# Exploring a minibinder against gamma-glutamylcyclotransferase

The binder covers a patch of bacterial gamma-glutamylcyclotransferase made of strands and neighboring helices and loops. This surface mixes nonpolar side chains with charged ones and exposed backbone.

Target sequence: MHDAFHLFTYGSLRSGAAPARSLLRPCHRVGDGVVRGTLYDVGEYPALLLSGDDAVRGEIWRCPAGRLRELDRYEGVAEGLFRRAAVVVDGLACWVYVAGPRLGPRLVPEARVG

The minibinder has 72 residues and meets this surface with two helices.

Starting sequence: SLKEGIKKAERIVNILAQIEEAKITAEILKAMIEEAKKDKSPEAKKLAKILENVAKMYKEEAKFLEEELANQ

The predicted pose of the binder on its target:
Amino acid sequence: MHDAFHLFTYGSLRSGAAPARSLLRPCHRVGDGVVRGTLYDVGEYPALLLSGDDAVRGEIWRCPAGRLRELDRYEGVAEGLFRRAAVVVDGLACWVYVAGPRLGPRLVPEARVG
Amino acid sequence: SLKEGIKKAERIVNILAQIEEAKITAEILKAMIEEAKKDKSPEAKKLAKILENVAKMYKEEAKFLEEELANQ
């Protein structure tokens, strides 16, 4: 039914990063956006929680539906590393990857960014 | 093997958790949509449409995950 979706990116999937060039190739960058939440540095990448009220800047992409499961694999959704949640960004319903249960122990106050 | 069985069980638990989250979220959105539709203002109509789009995302995700679970 849906042949496309929107994605909010704030980490390694933002434009200019090497993994993003391959995974987002069939997608179109719509623009920039802001999500309210809390961003953590969990080592080699950031992880978002939608709780909290920090301004988390990112990009909005429009992607073909077939890309969704490849993004899930990259983000480790099956392993519980990240999980996919909906956000509304400037009236647009988007998927975003947020910290999954395996990252919970790393989301300590000292890891908070900004 | 036992290690393979543990990994499979972890995948199943993660899938089940995601299905439950998607269904609960869709139920909450359904109630919010019904409430929004009681208001005839353009703002309430816009909100109802946004919420309908989000609910559709979670409904489709739940269906996909149920198929994934059946293939485990």

All structures here, and all gains, losses and ties, are computed rather than measured. Each candidate makes substitutions in the binder that is the running best, and they carry forward only if the candidate scores above it.

## Candidate 1: Y58F/F64E

What happens when helix 2 takes Phe at 58 and Glu at 64?

Prediction: Y58F/F64E is expected to hurt greatly. In the starting binder, Tyr58 hydrogen-bonds to the backbone of target Ala86 and rests against Ala86 and Trp95, while binder Phe64 lies against target Arg69. The substitutions remove a hydroxyl and a ring, and the binder can no longer be placed reliably. Either loss could be responsible.

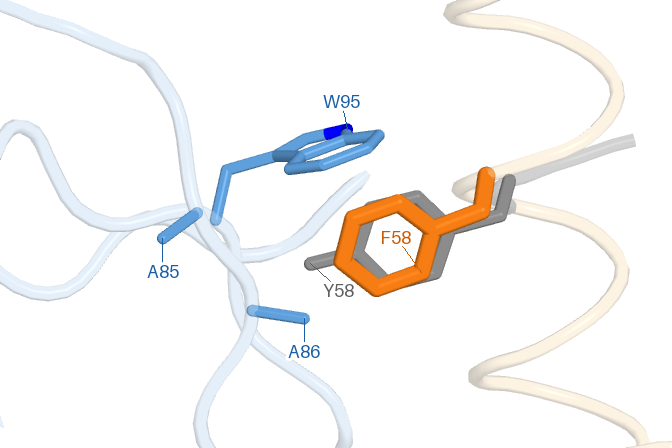
Y58F is shown with the old side chain gray, the new one orange, and target Ala85, Ala86 and Trp95 blue. These views use one predicted model apiece and draw its polar contacts as dashes; a bond that most other predictions lack is treated as absent in the text.

## Candidate 2: Y58R

How does arginine fare at position 58?

Prediction: Y58R scores far below the running best. No dependable binding arrangement emerges. A flexible, charged side chain probably cannot reproduce tyrosine's combination of ring packing and a backbone hydrogen bond.

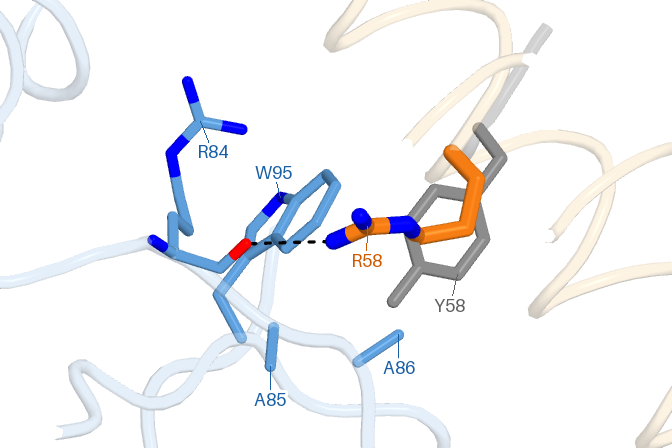
Y58R is shown with target Arg84, Ala85, Ala86 and Trp95.

## Candidate 3: K59E

What does reversing the charge at position 59 do?

Prediction: K59E scores about level with the running best and is not kept. Neither Lys nor Glu at this helix 2 position makes a lasting contact with the target, which may explain the tie.

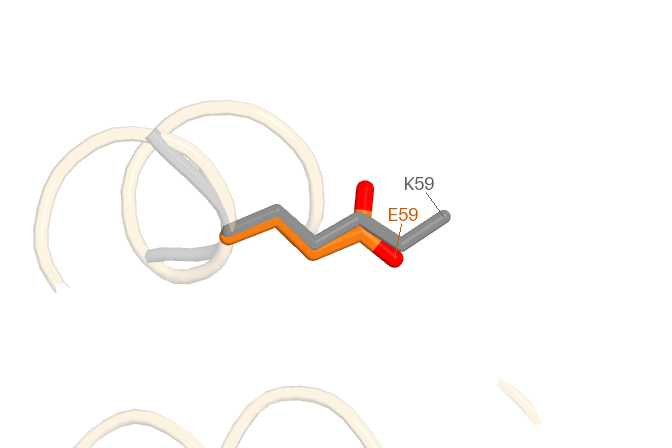
K59E is shown with no target residue near enough to draw.

## Candidate 4: N14D

What if an acid replaces the amide at position 14 in helix 1?

Prediction: N14D is expected to make little difference, and Asn stays. Binder Asn14's hydrogen bond to the backbone of target Ala78 disappears. Elsewhere, binder Glu61 loses its salt bridge to target Arg69 but escapes the like charge of target Asp72. Binder Met57, Phe64 and Glu68 gain contacts with target Ala86, Leu68 and Arg69, respectively, so gains may offset losses.

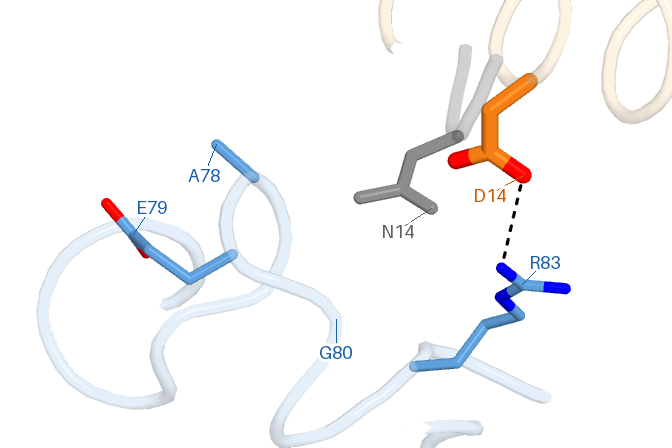
N14D is shown with target Ala78, Glu79, Gly80 and Arg83.

## Candidate 5: E61M

How does methionine compare with glutamate at position 61 in helix 2?

Prediction: E61M is expected to help, and it becomes the running best. Binder Glu61 forms salt bridges with target Arg69 and Arg84 and touches Trp95, but sits near the target's negative Asp72. Binder Met61 instead nestles against target Arg84 and Trp95. Relief from repulsion and better nonpolar packing plausibly outweigh the lost bridges.

Helix 1 also gains contacts: binder Asn14 and Gln18 hydrogen-bond to the backbone of target Val77, and binder Ile15 meets target Ala78.

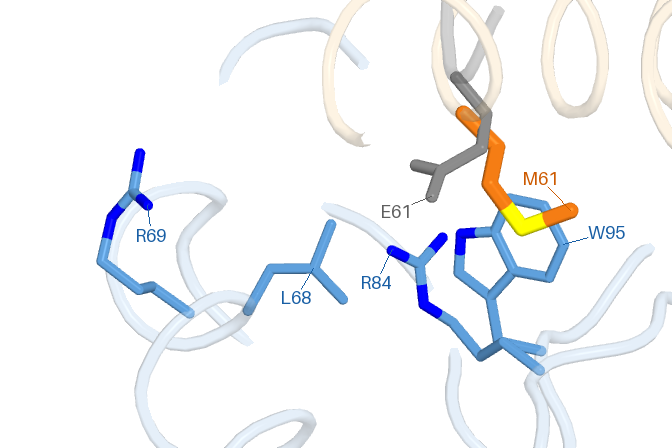
E61M is shown with target Leu68, Arg69, Arg84 and Trp95.

## Candidate 6: I50L/K56V

What follows from Leu at 50 and Val at 56, both in helix 2?

Prediction: I50L/K56V is less likely to bind, by the model. Binder Ile50 touches target Val88 and Gly91, whereas Leu reaches only Val88. Binder position 56 just grazes target His2 before and after. The lost contact might matter, as might valine's weak tendency to form helices, but the two are not separated here.

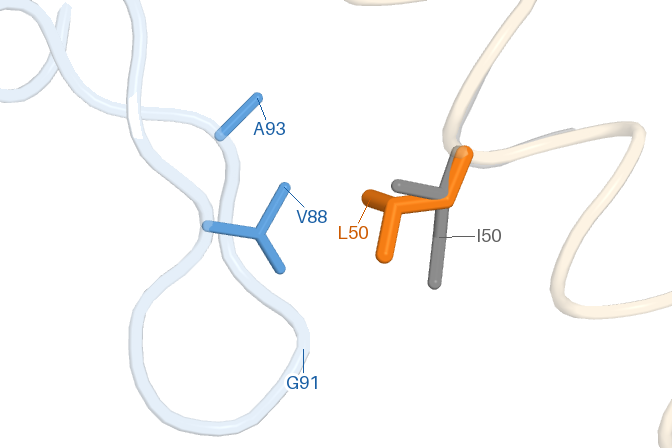
I50L is shown with target Val88, Gly91 and Ala93.

## Candidate 7: E60Q

Does removing the charge at position 60 matter?

Prediction: E60Q roughly ties with the running best and is set aside. Binder Glu60, in helix 2, only brushes target His2, and Gln makes no persistent contact. There seems to be little to lose.

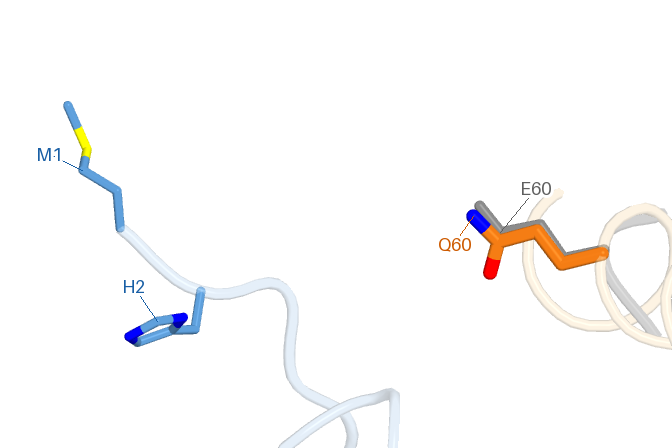
E60Q is shown with target Met1 and His2.

## Candidate 8: Q18E

What does a negative charge do at position 18 in helix 1?

Prediction: Q18E scores below the running best. Binder Gln18 hydrogen-bonds to the backbone of target Val77, while Glu instead leans on target Arg83 and forms a salt bridge with it. An amide can donate a hydrogen bond to a backbone carbonyl and a carboxylate cannot, so the new bridge appears to be a poor trade.

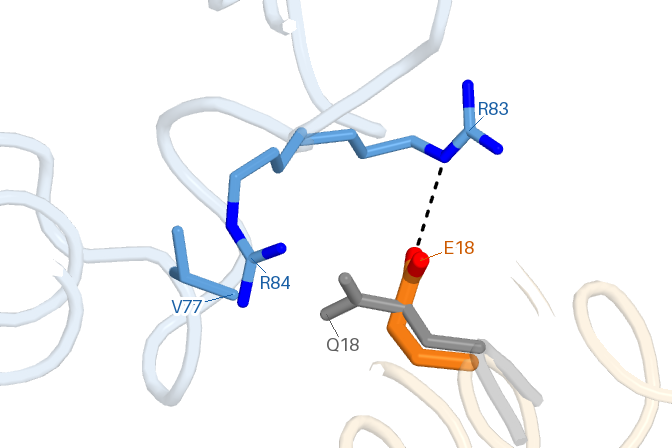
Q18E is shown with target Val77, Arg83 and Arg84.

## Candidate 9: I15L/Y58W

How do Leu at 15 and Trp at 58 fare together?

Prediction: I15L/Y58W is expected to hurt. Binder position 15 touches target Ala78 either way. Binder Trp58 lies against target Ala85 and Ala86, without tyrosine's hydrogen bond to the Ala86 backbone or its contact with target Trp95. Those losses are a plausible cause, though I15L may contribute.

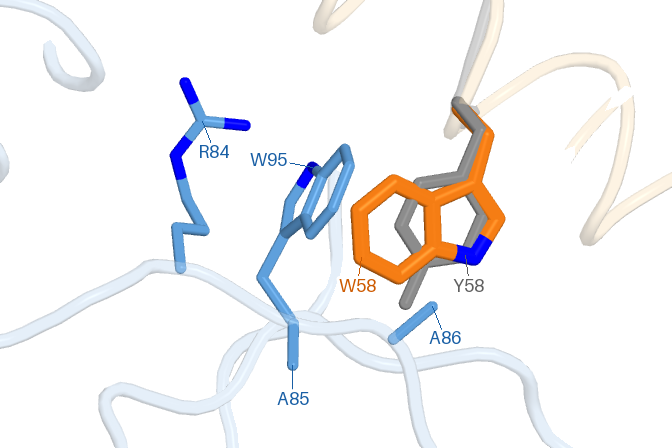
Y58W is shown with target Arg84, Ala85, Ala86 and Trp95.

## Candidate 10: G5A/N53E

What comes of Ala at 5 in helix 1 and Glu at 53 in helix 2?

Prediction: G5A/N53E is more likely to bind, by the model, and both substitutions join E61M in the running best. Binder Glu53 settles against target Ala93, which Asn only skims. Binder position 5 has no lasting target contact before or after, but alanine generally supports a helix better than glycine. Either effect, or both, could explain the gain.

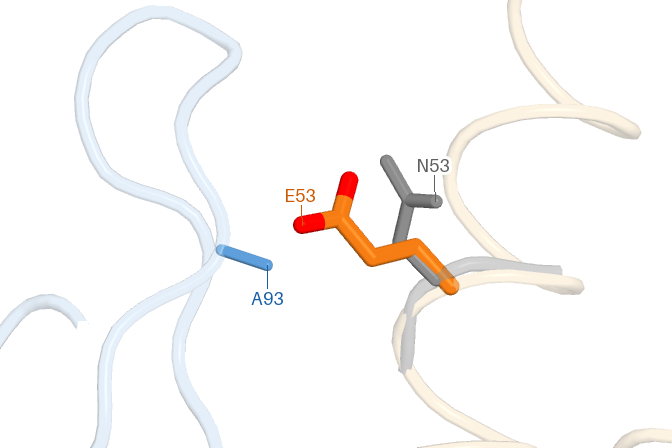
N53E is shown with target Ala93.

## Candidate 11: R11F/Q18T

What happens when helix 1 takes Phe at 11 and Thr at 18?

Prediction: R11F/Q18T scores far below the running best. Beforehand, binder Arg11 lies along target Ala78 and Glu79, and binder Gln18 bonds to the backbone of target Val77. Afterward, the binder's placement is uncertain. Threonine may be too short for that bond, and phenylalanine may be a poor neighbor for an acid, but neither is tested alone.

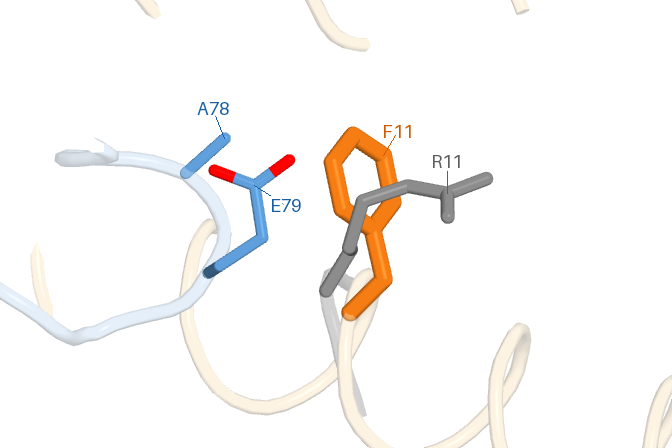
R11F is shown with target Ala78 and Glu79.

## Candidate 12: I50Y/E60L

How does the design respond to Tyr at 50 and Leu at 60?

Prediction: By the model, I50Y/E60L is far less likely to bind. In the running best, binder Ile50 sits against target Val88 and Gly91, and binder Glu60 now hydrogen-bonds to target His2. The candidate yields no trustworthy complex. Tyrosine could crowd its site, and leucine's side chain cannot make the hydrogen bond, so both are suspects.

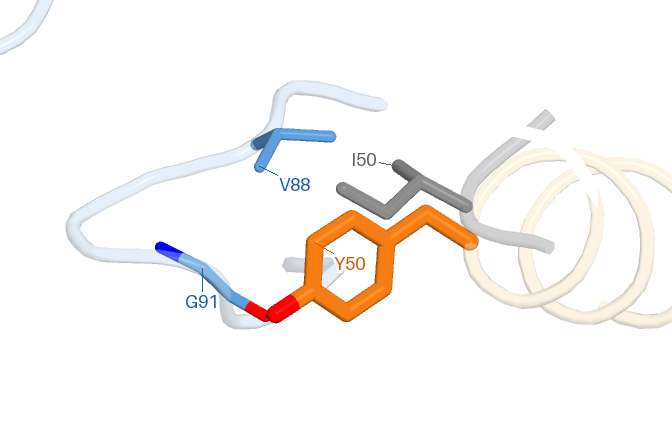
I50Y is shown with target Val88 and Gly91.

## Candidate 13: N14I/E21F

What do nonpolar side chains do at positions 14 and 21 in helix 1?

Prediction: N14I/E21F is expected to hurt severely. Binder Asn14's hydrogen bonds to the backbone of target Val77 and Ala78 vanish, as does binder Glu21's salt bridge with target Arg83. The binder sits differently, with its Ile14 against target Gly91 and its Phe21 lacking a stable partner. Together, the original polar residues probably help set the orientation.

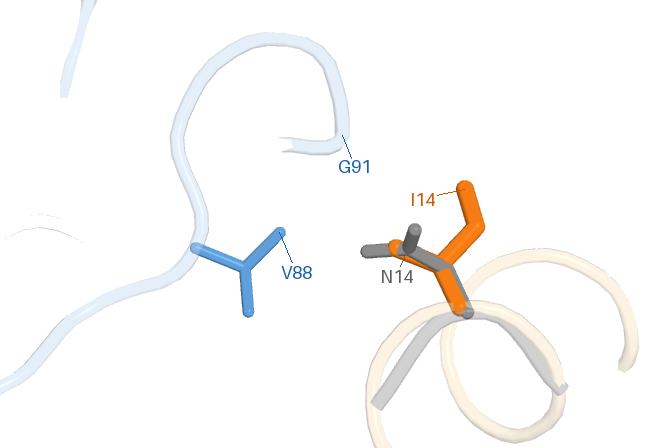
N14I is shown with target Val88 and Gly91, with the old binder laid onto the new pose.

## Candidate 14: E53D/F64L

What is the effect of smaller side chains at 53 and 64?

Prediction: E53D/F64L is about as likely to bind, by the model, and is not carried forward. Binder Asp53 scarcely reaches target Ala93, where Glu rests against it. Binder Leu64 keeps the contact with target Arg69 and adds target Leu68, while binder Glu68 loses its salt bridge to that arginine. These shifts may cancel.

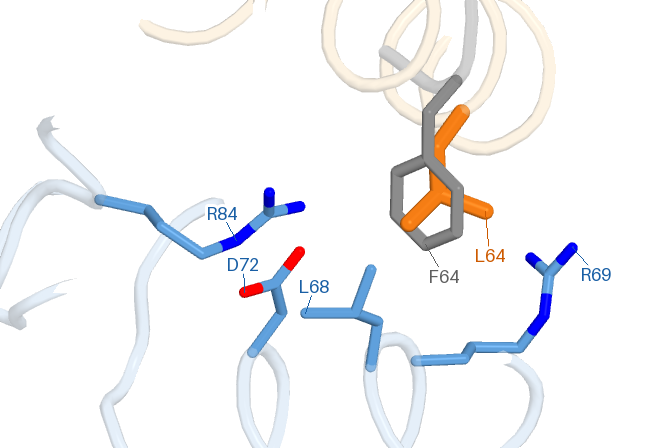
F64L is shown with target Leu68, Arg69, Asp72 and Arg84.

## Candidate 15: A70K

What does lysine do near the end of helix 2?

Prediction: A70K scores about the same as the running best, so Ala stays. Neither side chain engages the target consistently, which fits a neutral result.

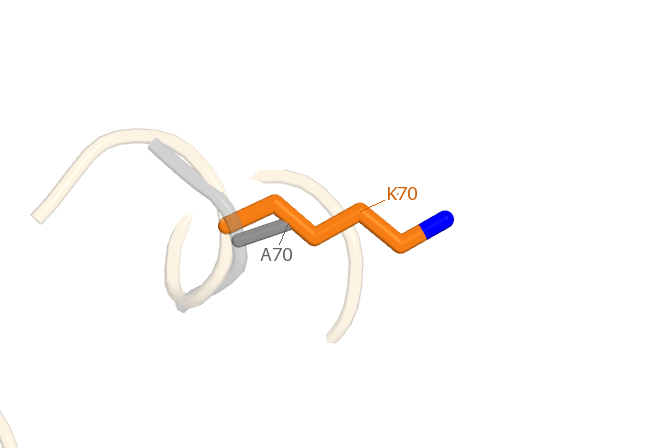
A70K is shown with no target residue close enough to include.

## Candidate 16: I50L/V54I

How does Leu at 50 fare alongside Ile at 54?

Prediction: I50L/V54I is expected neither to help nor to hurt, and is not kept. Binder Leu50 again holds target Val88 and loses Gly91. Binder position 54 only grazes target Ala86, Val88 and Ala93 with either side chain. This tie hints that K56V contributes to the drop in candidate 6, unless Ile54 compensates for Leu50 here.

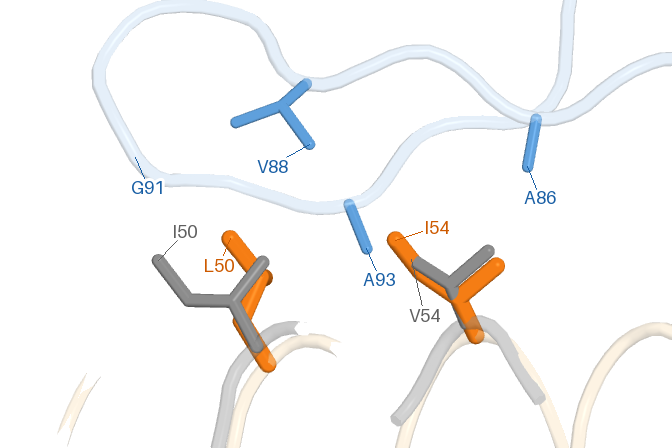
I50L/V54I is shown with target Ala86, Val88, Gly91 and Ala93.

## Candidate 17: K59E/M61L

What results from pairing Glu at 59 with Leu at 61?

Prediction: K59E/M61L scores above the running best and replaces it. Binder Leu61 meets target Arg84 and Trp95 as Met does, and binder position 59 still has no regular partner. Binder Phe64 gains contact with target Leu68, while binder Tyr58 loses contact with target Trp95.

The contacts do not clearly explain the gain. The tie for K59E alone points toward leucine, perhaps because it is less flexible than methionine, but that tie comes from an earlier design.

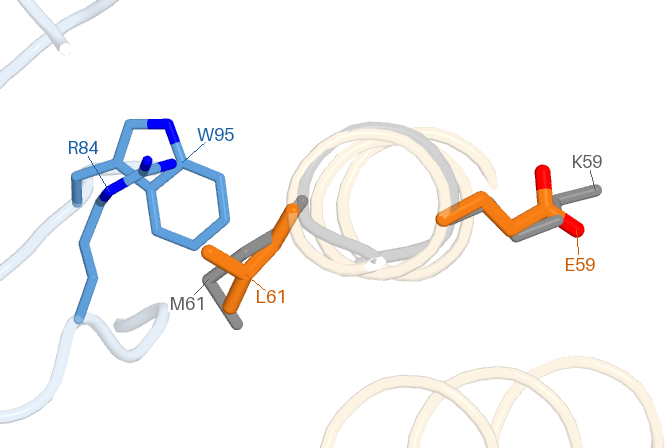
K59E/M61L is shown with target Arg84 and Trp95.

## The resulting design: G5A/N53E/K59E/E61L

Candidate 17 is the best overall and scores far above the starting design, with a confidently predicted interface.

Final sequence: SLKEAIKKAERIVNILAQIEEAKITAEILKAMIEEAKKDKSPEAKKLAKILEEVAKMYEELAKFLEEELANQ

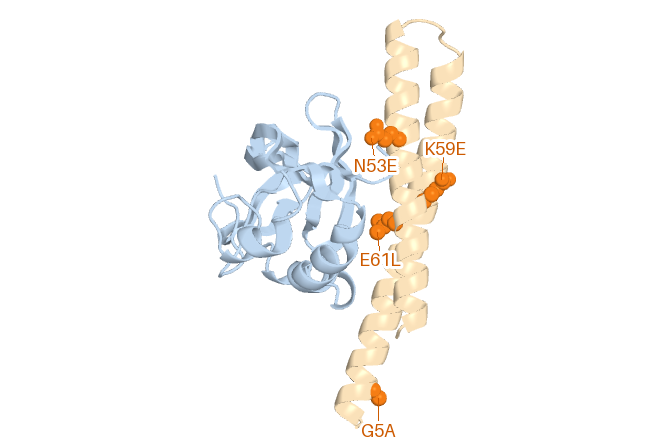
The whole final complex is shown with the target pale blue, the binder pale orange, and side chains that differ from the start as orange spheres.

## What this target wants from a binder

On binder helix 2, the predictions favor mostly nonpolar packing along the target's strands. Position 61 prefers Leu or Met to Glu beside target Arg84 and Trp95. Binder Tyr58 supplies both a ring and a hydrogen bond to the backbone of target Ala86. Binder Ile50, Glu53 and Met57 cover target Val88 and Ala93 through Trp95. Farther along, binder Phe64 lies against target Leu68 and Arg69, where Leu also seems tolerated, and binder Glu68 pairs with that arginine.

On binder helix 1, they favor well-placed polar groups: the amides of Asn14 and Gln18 toward the target backbone around Val77 and Ala78, and Glu21 opposite target Arg83. Asp is tolerated at 14. Binder Arg11 and Ile15 add packing around target Ala78.

The predictions argue against replacing binder Tyr58 or putting Glu at 18 or 61. They also disfavor R11F/Q18T, N14I/E21F, I50Y/E60L and I50L/K56V, although those verdicts belong to the pairs. A salt bridge is no guarantee of improvement on this surface, where nonpolar packing or a backbone hydrogen bond can score above it.